Q: The target is a Halobacteriales protein of the polyketide cyclase / dehydrase and lipid transport family, and the binder is a nanobody.

Target sequence: MRTVEVSRFVAAPPAAVGNAVTAESLVAFEGTFSVRDVEEREGEWLVAASARGLDASFRVTETDAGWRVEQAGGAGPFETLTTEVSWRAENEGARVTATSTVSLGLPIAAVTDRIAAWKRRGELERFLDALADAV

Starting nanobody: QVQLQESGGGLVQAGGSLRLSCAASGRTFSNLIMGWFRQAPGTEREFVAAIFWNDGWTYYADSVKGRFTISIDKAKNTVYLQMNSLKPEDTAVYYCAALARDRGGETKNYWGQGTQVTVSS

What is the site like?

A: It is largely hydrophobic, taking in the target's strand residue Leu54, loop residues such as Phe33, Pro77 and Leu104 to Ile108, and helical Ile115 and Trp118. Glu79, Lys119 and Glu123 add charge. Numbering runs sequentially along each chain, without an antibody scheme. All structures and outcomes here are computed, not measured.

Q: What does N54F in the binder's CDR2 do?

A: Predicted affinity is higher, and this mutant becomes the running best. Asn54 rests only against the target's Leu54, whereas the phenyl ring also reaches Thr32, Phe33, Ala51 and Pro77. Covering this mostly nonpolar patch probably outweighs losses elsewhere, including a hydrogen bond from binder Lys74 to the backbone of target Arg52.

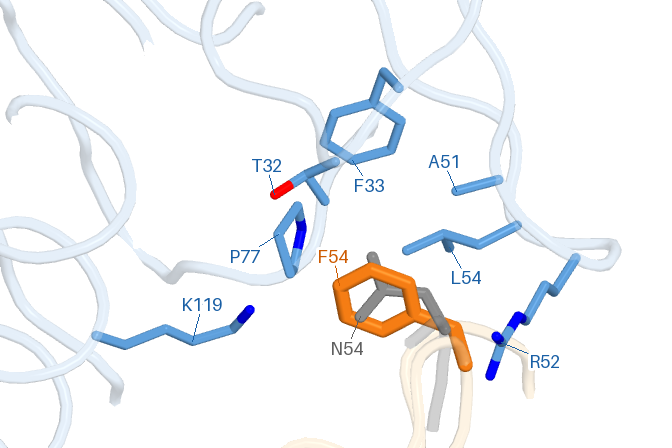
N54F, with the old side chain in gray, the new in orange, and target residues including Phe33, Leu54 and Pro77 in blue. Each close-up shows one of several predicted models, with close polar atoms joined by dashes; the text goes by what most predictions agree on, which may be fewer bonds.

Q: And L99F in CDR3?

A: It is predicted to be harmless but no help, so Leu99 stays. The ring keeps leucine's contact with target Leu106 and adds Pro107, while binder Phe52 loses touch with target Leu104.

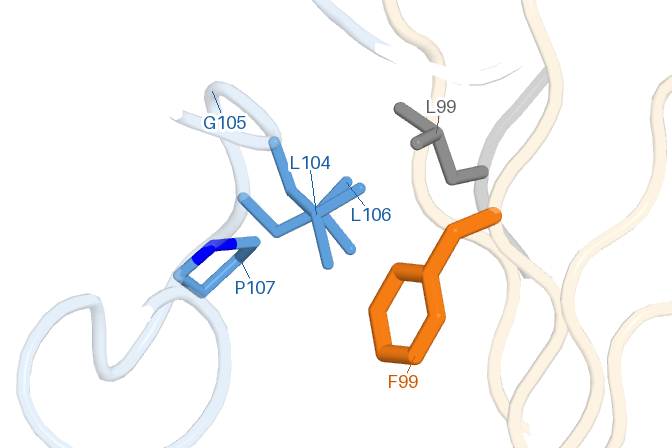
L99F beside target Leu104, Gly105, Leu106 and Pro107.

Q: What about T107G, also in CDR3?

A: This mutation is predicted to be helpful and is carried forward. Threonine only grazes target Glu79 and Gly105, and glycine is just as peripheral. The benefit may be indirect: binder Tyr59 gains a hydrogen bond to target Trp118, and framework Trp111 now meets target Ile108.

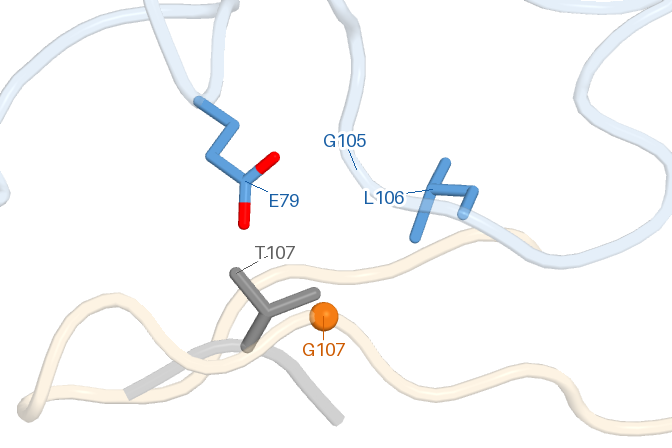
T107G near target Glu79, Gly105 and Leu106.

Q: How do L32I, W57D and N109A fare together, one in each CDR?

A: Predicted affinity is higher, and all three join the running best. Ile32 reaches target Leu106, where leucine has no lasting contact. Trp57 lies against target Ile115, Trp118 and Lys119, and Asp57 trades that packing for a salt bridge to Lys119. Ala109 touches target Pro107, as asparagine does. Binder Phe52 also gains target Leu104 and Ile115, though the Tyr59 hydrogen bond goes. No single mutation can take the credit.

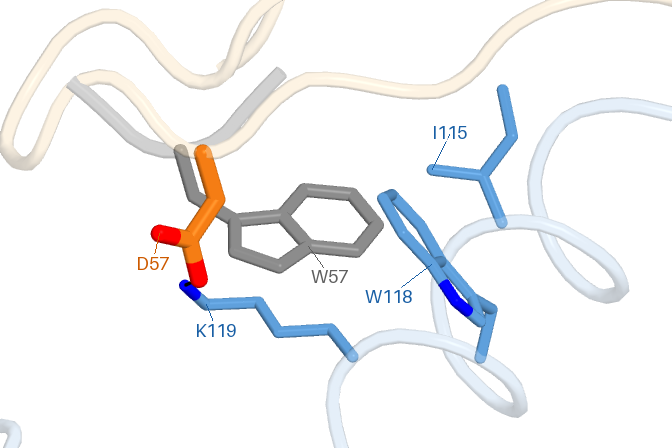
W57D with target Ile115, Trp118 and Lys119.

Q: What happens with F54I?

A: Predicted affinity is lower, so Phe54 remains. Isoleucine keeps target Ala51 and Leu54 and adds a backbone hydrogen bond to Arg52, but gives up Thr32, Phe33, Pro77 and Lys119. Being hydrophobic seems insufficient, as the smaller, branched side chain spans less of the patch.

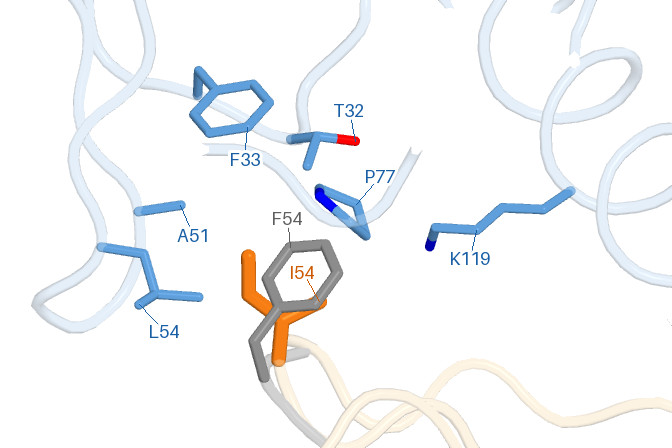
F54I among target Thr32, Phe33, Ala51, Leu54, Pro77 and Lys119.

Q: And R101K in CDR3?

A: Predicted affinity is about the same, and Arg101 is retained. Arginine hydrogen-bonds to the target backbone at Pro77 and Leu104 and leans on Glu79. Lysine instead forms a salt bridge with Glu79 and touches Gly105, so one polar attachment may substitute for another.

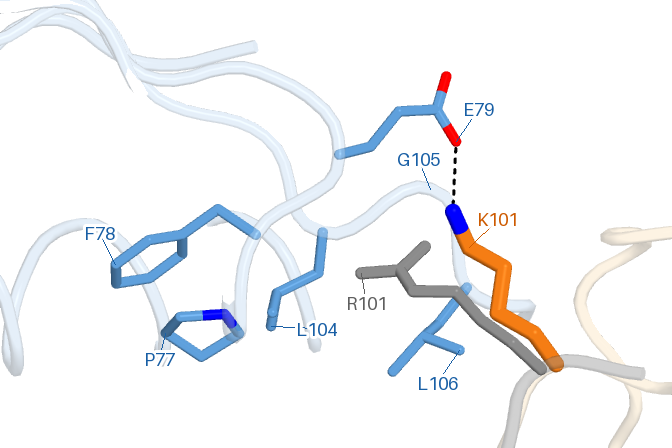
R101K with target residues including Pro77, Glu79, Leu104 and Gly105.

Q: What does L99F do on the present running best?

A: Again it is predicted to be harmless, without benefit, and is left out. Leu99 now only brushes the target, while phenylalanine sits against target Leu106, Pro107, Ile108 and Thr112. The contacts do not explain why this extra packing earns nothing.

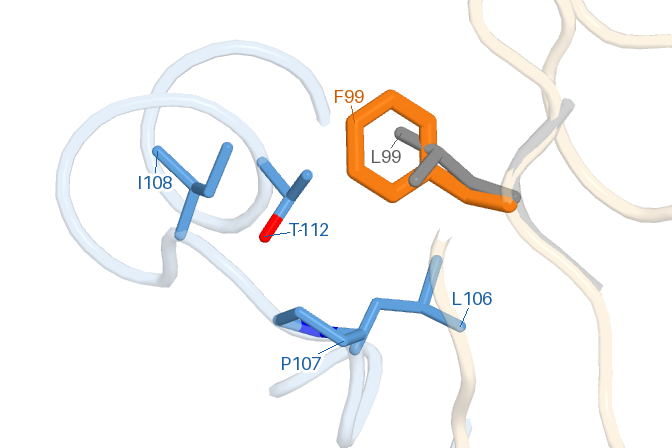
L99F with target Leu106, Pro107, Ile108 and Thr112.

Q: What of F54W combined with A100W and R101V in CDR3?

A: This mutant has much lower predicted affinity and is dropped. Trp54 holds target Leu54, Pro77 and Lys119 but loses Thr32, Phe33 and Ala51. Val101 replaces arginine's hydrogen bonds with nonpolar contacts to target Pro77 and Leu106, and Trp100, like alanine, only skims Leu106. A poorly fitting larger ring and the missing hydrogen bonds could both contribute.

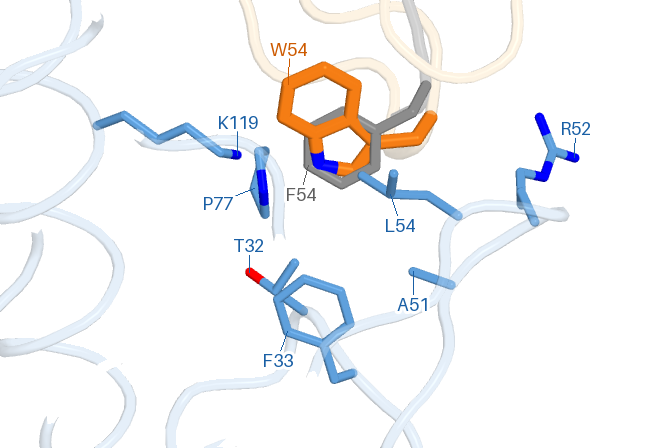
F54W amid target residues including Thr32, Phe33, Ala51 and Leu54.

Q: And K108Y in CDR3?

A: Predicted affinity is essentially unchanged, as is the running best. Either side chain makes only glancing contact with target Pro107, which probably leaves its chemistry little to act on.

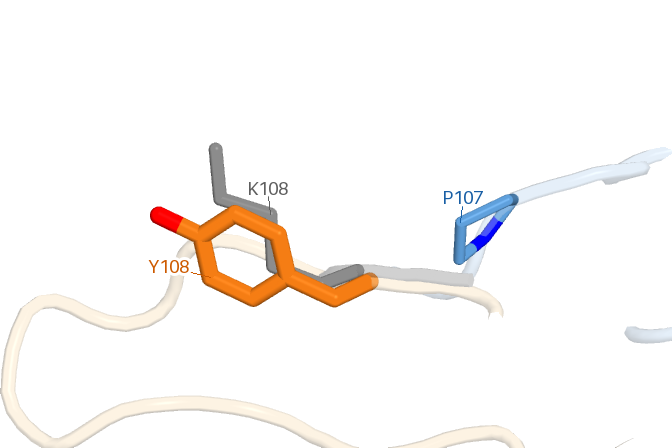
K108Y next to target Pro107.

Q: How does F52Y in CDR2 turn out?

A: It is predicted to be very harmful, so Phe52 stays. Tyrosine still meets target Ile115 and Lys119 but no longer Leu104, and binder Phe54 loses target Pro77. The only addition is a hydroxyl, which suggests that this nonpolar spot lacks the room or the hydrogen-bond partner for it.

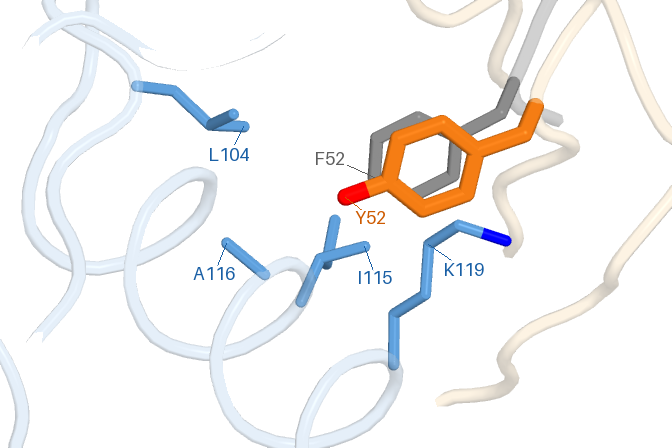
F52Y with target Leu104, Ile115, Ala116 and Lys119.

Q: What about S30I in CDR1, together with F54S and A100V?

A: Predicted affinity is lower, and none is kept. Binder position 30 has no persistent contact either way, and position 100 stays marginal. Ser54 merely grazes target Arg52 and Leu54, although binder Ile32 and Phe52 pick up target Pro77. Losing the ring is the likeliest cause, in line with F54I, but this mutant does not isolate it.

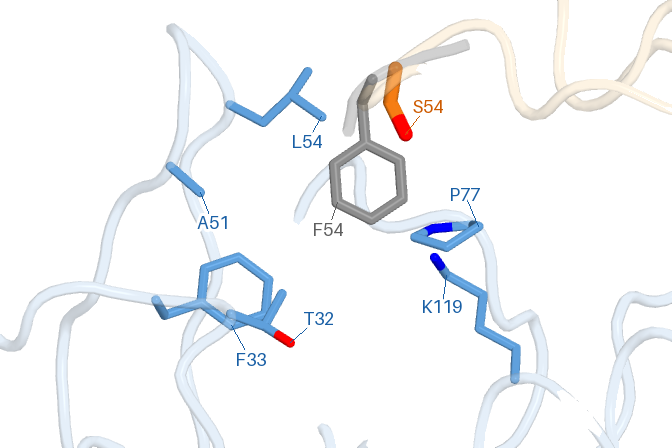
F54S with target residues including Phe33, Ala51, Leu54 and Pro77.

Q: And D55G, D57L and Y59R, all in CDR2?

A: Together they are predicted to be very harmful and are discarded. Both aspartate salt bridges to target Lys119 vanish, though Leu57 lies against Trp118 and Lys119. Removing Asp55 ends a like-charge pairing with target Glu123, but Arg59 creates another with target Arg114, while keeping tyrosine's contacts with Ile115 and Trp118. Binder Phe54 also loses part of its patch. Poorer charge matching and disturbed packing may share the blame.

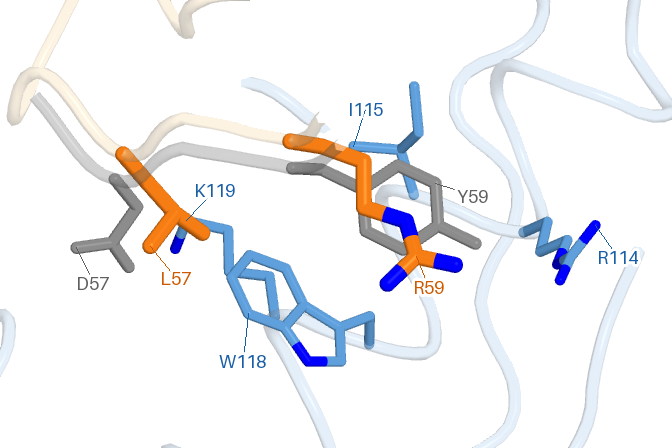
Y59R and D57L with target Arg114, Ile115, Trp118 and Lys119.

Q: What does R101P do?

A: It lowers predicted affinity, so the running best stands. Proline touches target Leu106 but cannot donate arginine's hydrogen bonds, and the contact with target Glu79 goes too. Since lysine is tolerated, a long, positive side chain seems useful here, though proline may also constrain the loop.

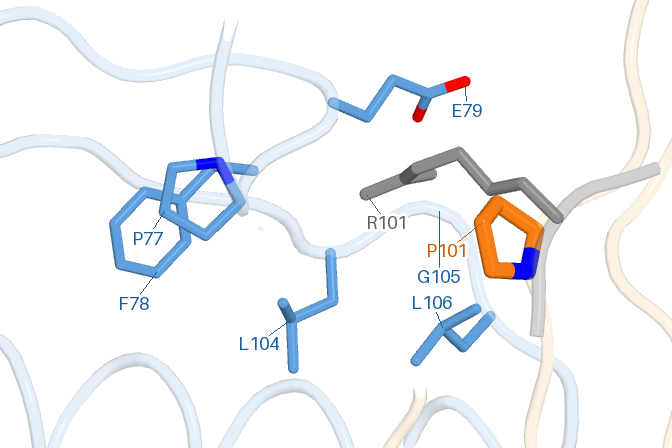
R101P near target residues including Pro77, Glu79, Leu104 and Leu106.

Q: How about F52P, D57G and Y59R?

A: Predicted affinity is far lower, and the mutant is set aside. Pro52 keeps only target Ile115, Gly57 forfeits the salt bridge to target Lys119, and Arg59 still lies on target Ile115 and Trp118. The nanobody settles in a different position, with its Phe54 leaving target Thr32, Ala51 and Leu54. The three effects cannot be separated.

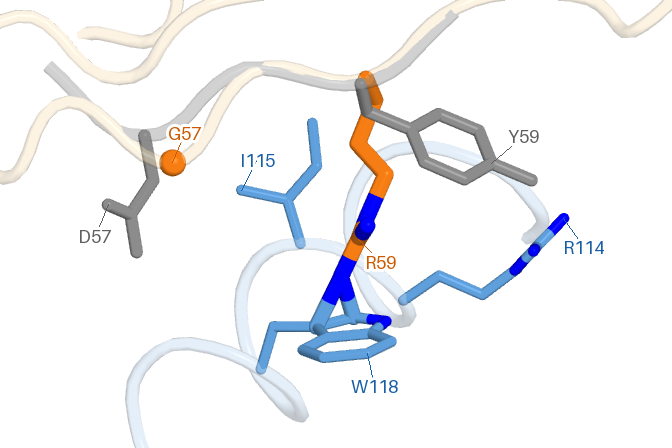
Y59R and D57G near target Arg114, Ile115 and Trp118, with the old binder overlaid on the new pose.

Q: And F52I, F54H and Y59K?

A: The combination is predicted to be strongly harmful and is not adopted. Each position keeps only a remnant of its target contacts: Ile52 with Lys119, His54 with Leu54, and Lys59 with Trp118. Thinner nonpolar packing across CDR2 is a plausible reason.

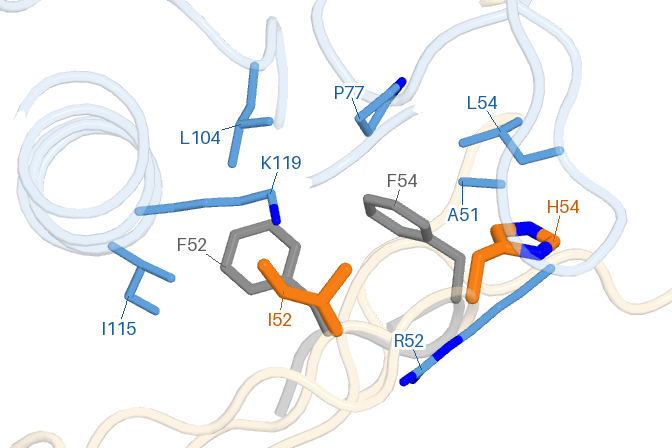
F54H and F52I with target residues including Leu54, Leu104, Ile115 and Lys119.

Q: What does Y59L do alone?

A: Predicted affinity is much lower, so Tyr59 stays. Leucine touches the same target residues, Ile115 and Trp118, so the contacts alone do not account for the drop. Tyrosine's broad, flat ring may fit that helical surface more closely.

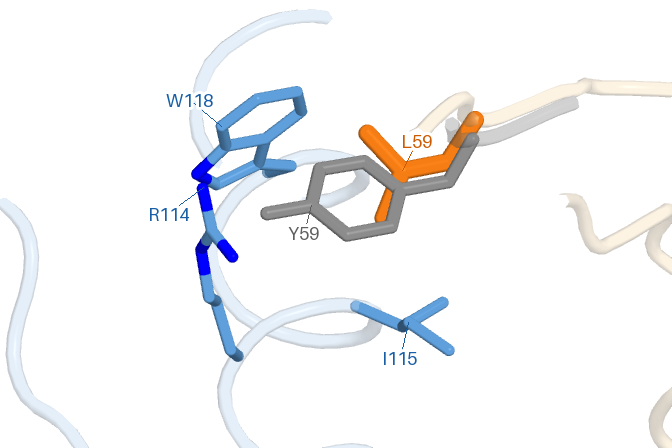
Y59L beside target Arg114, Ile115 and Trp118.

Q: Which design is best overall?

A: The one carrying L32I, N54F, W57D, T107G and N109A. Its predicted affinity is far higher than the starting nanobody's, and its interface is modelled with confidence.

Final sequence: QVQLQESGGGLVQAGGSLRLSCAASGRTFSNIIMGWFRQAPGTEREFVAAIFWFDGDTYYADSVKGRFTISIDKAKNTVYLQMNSLKPEDTAVYYCAALARDRGGEGKAYWGQGTQVTVSS

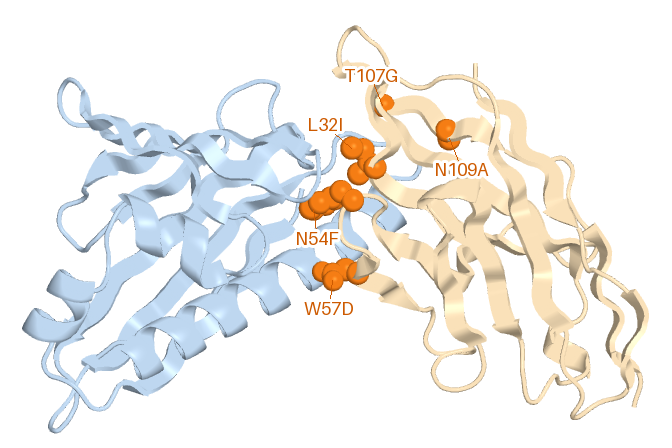
The final complex, with the target pale blue, the binder pale orange, and side chains that differ from the start as orange spheres.

Q: So what does this target want from a binder?

A: The predictions favor three aromatic side chains in CDR2: Phe52 against target Leu104, Ile115 and Lys119; Phe54 across the patch around target Phe33, Leu54 and Pro77; and Tyr59 on target Ile115 and Trp118. In CDR3 they favor arginine or lysine at 101, near target Glu79, and glycine at 107. Binder Asp55 and Asp57 pair with target Lys119, though support for them, as for Ile32 and Ala109, comes only from combined mutations. Framework Phe37, Phe47 and Trp111 add hydrophobic contacts whose importance is untested.

Aromatic replacements at binder positions 99 and 108 bring no predicted gain. The changes to avoid are tyrosine at 52, an aliphatic side chain in place of the ring at 54 or 59, proline at 101 and, less certainly, removing the acidic partners of target Lys119.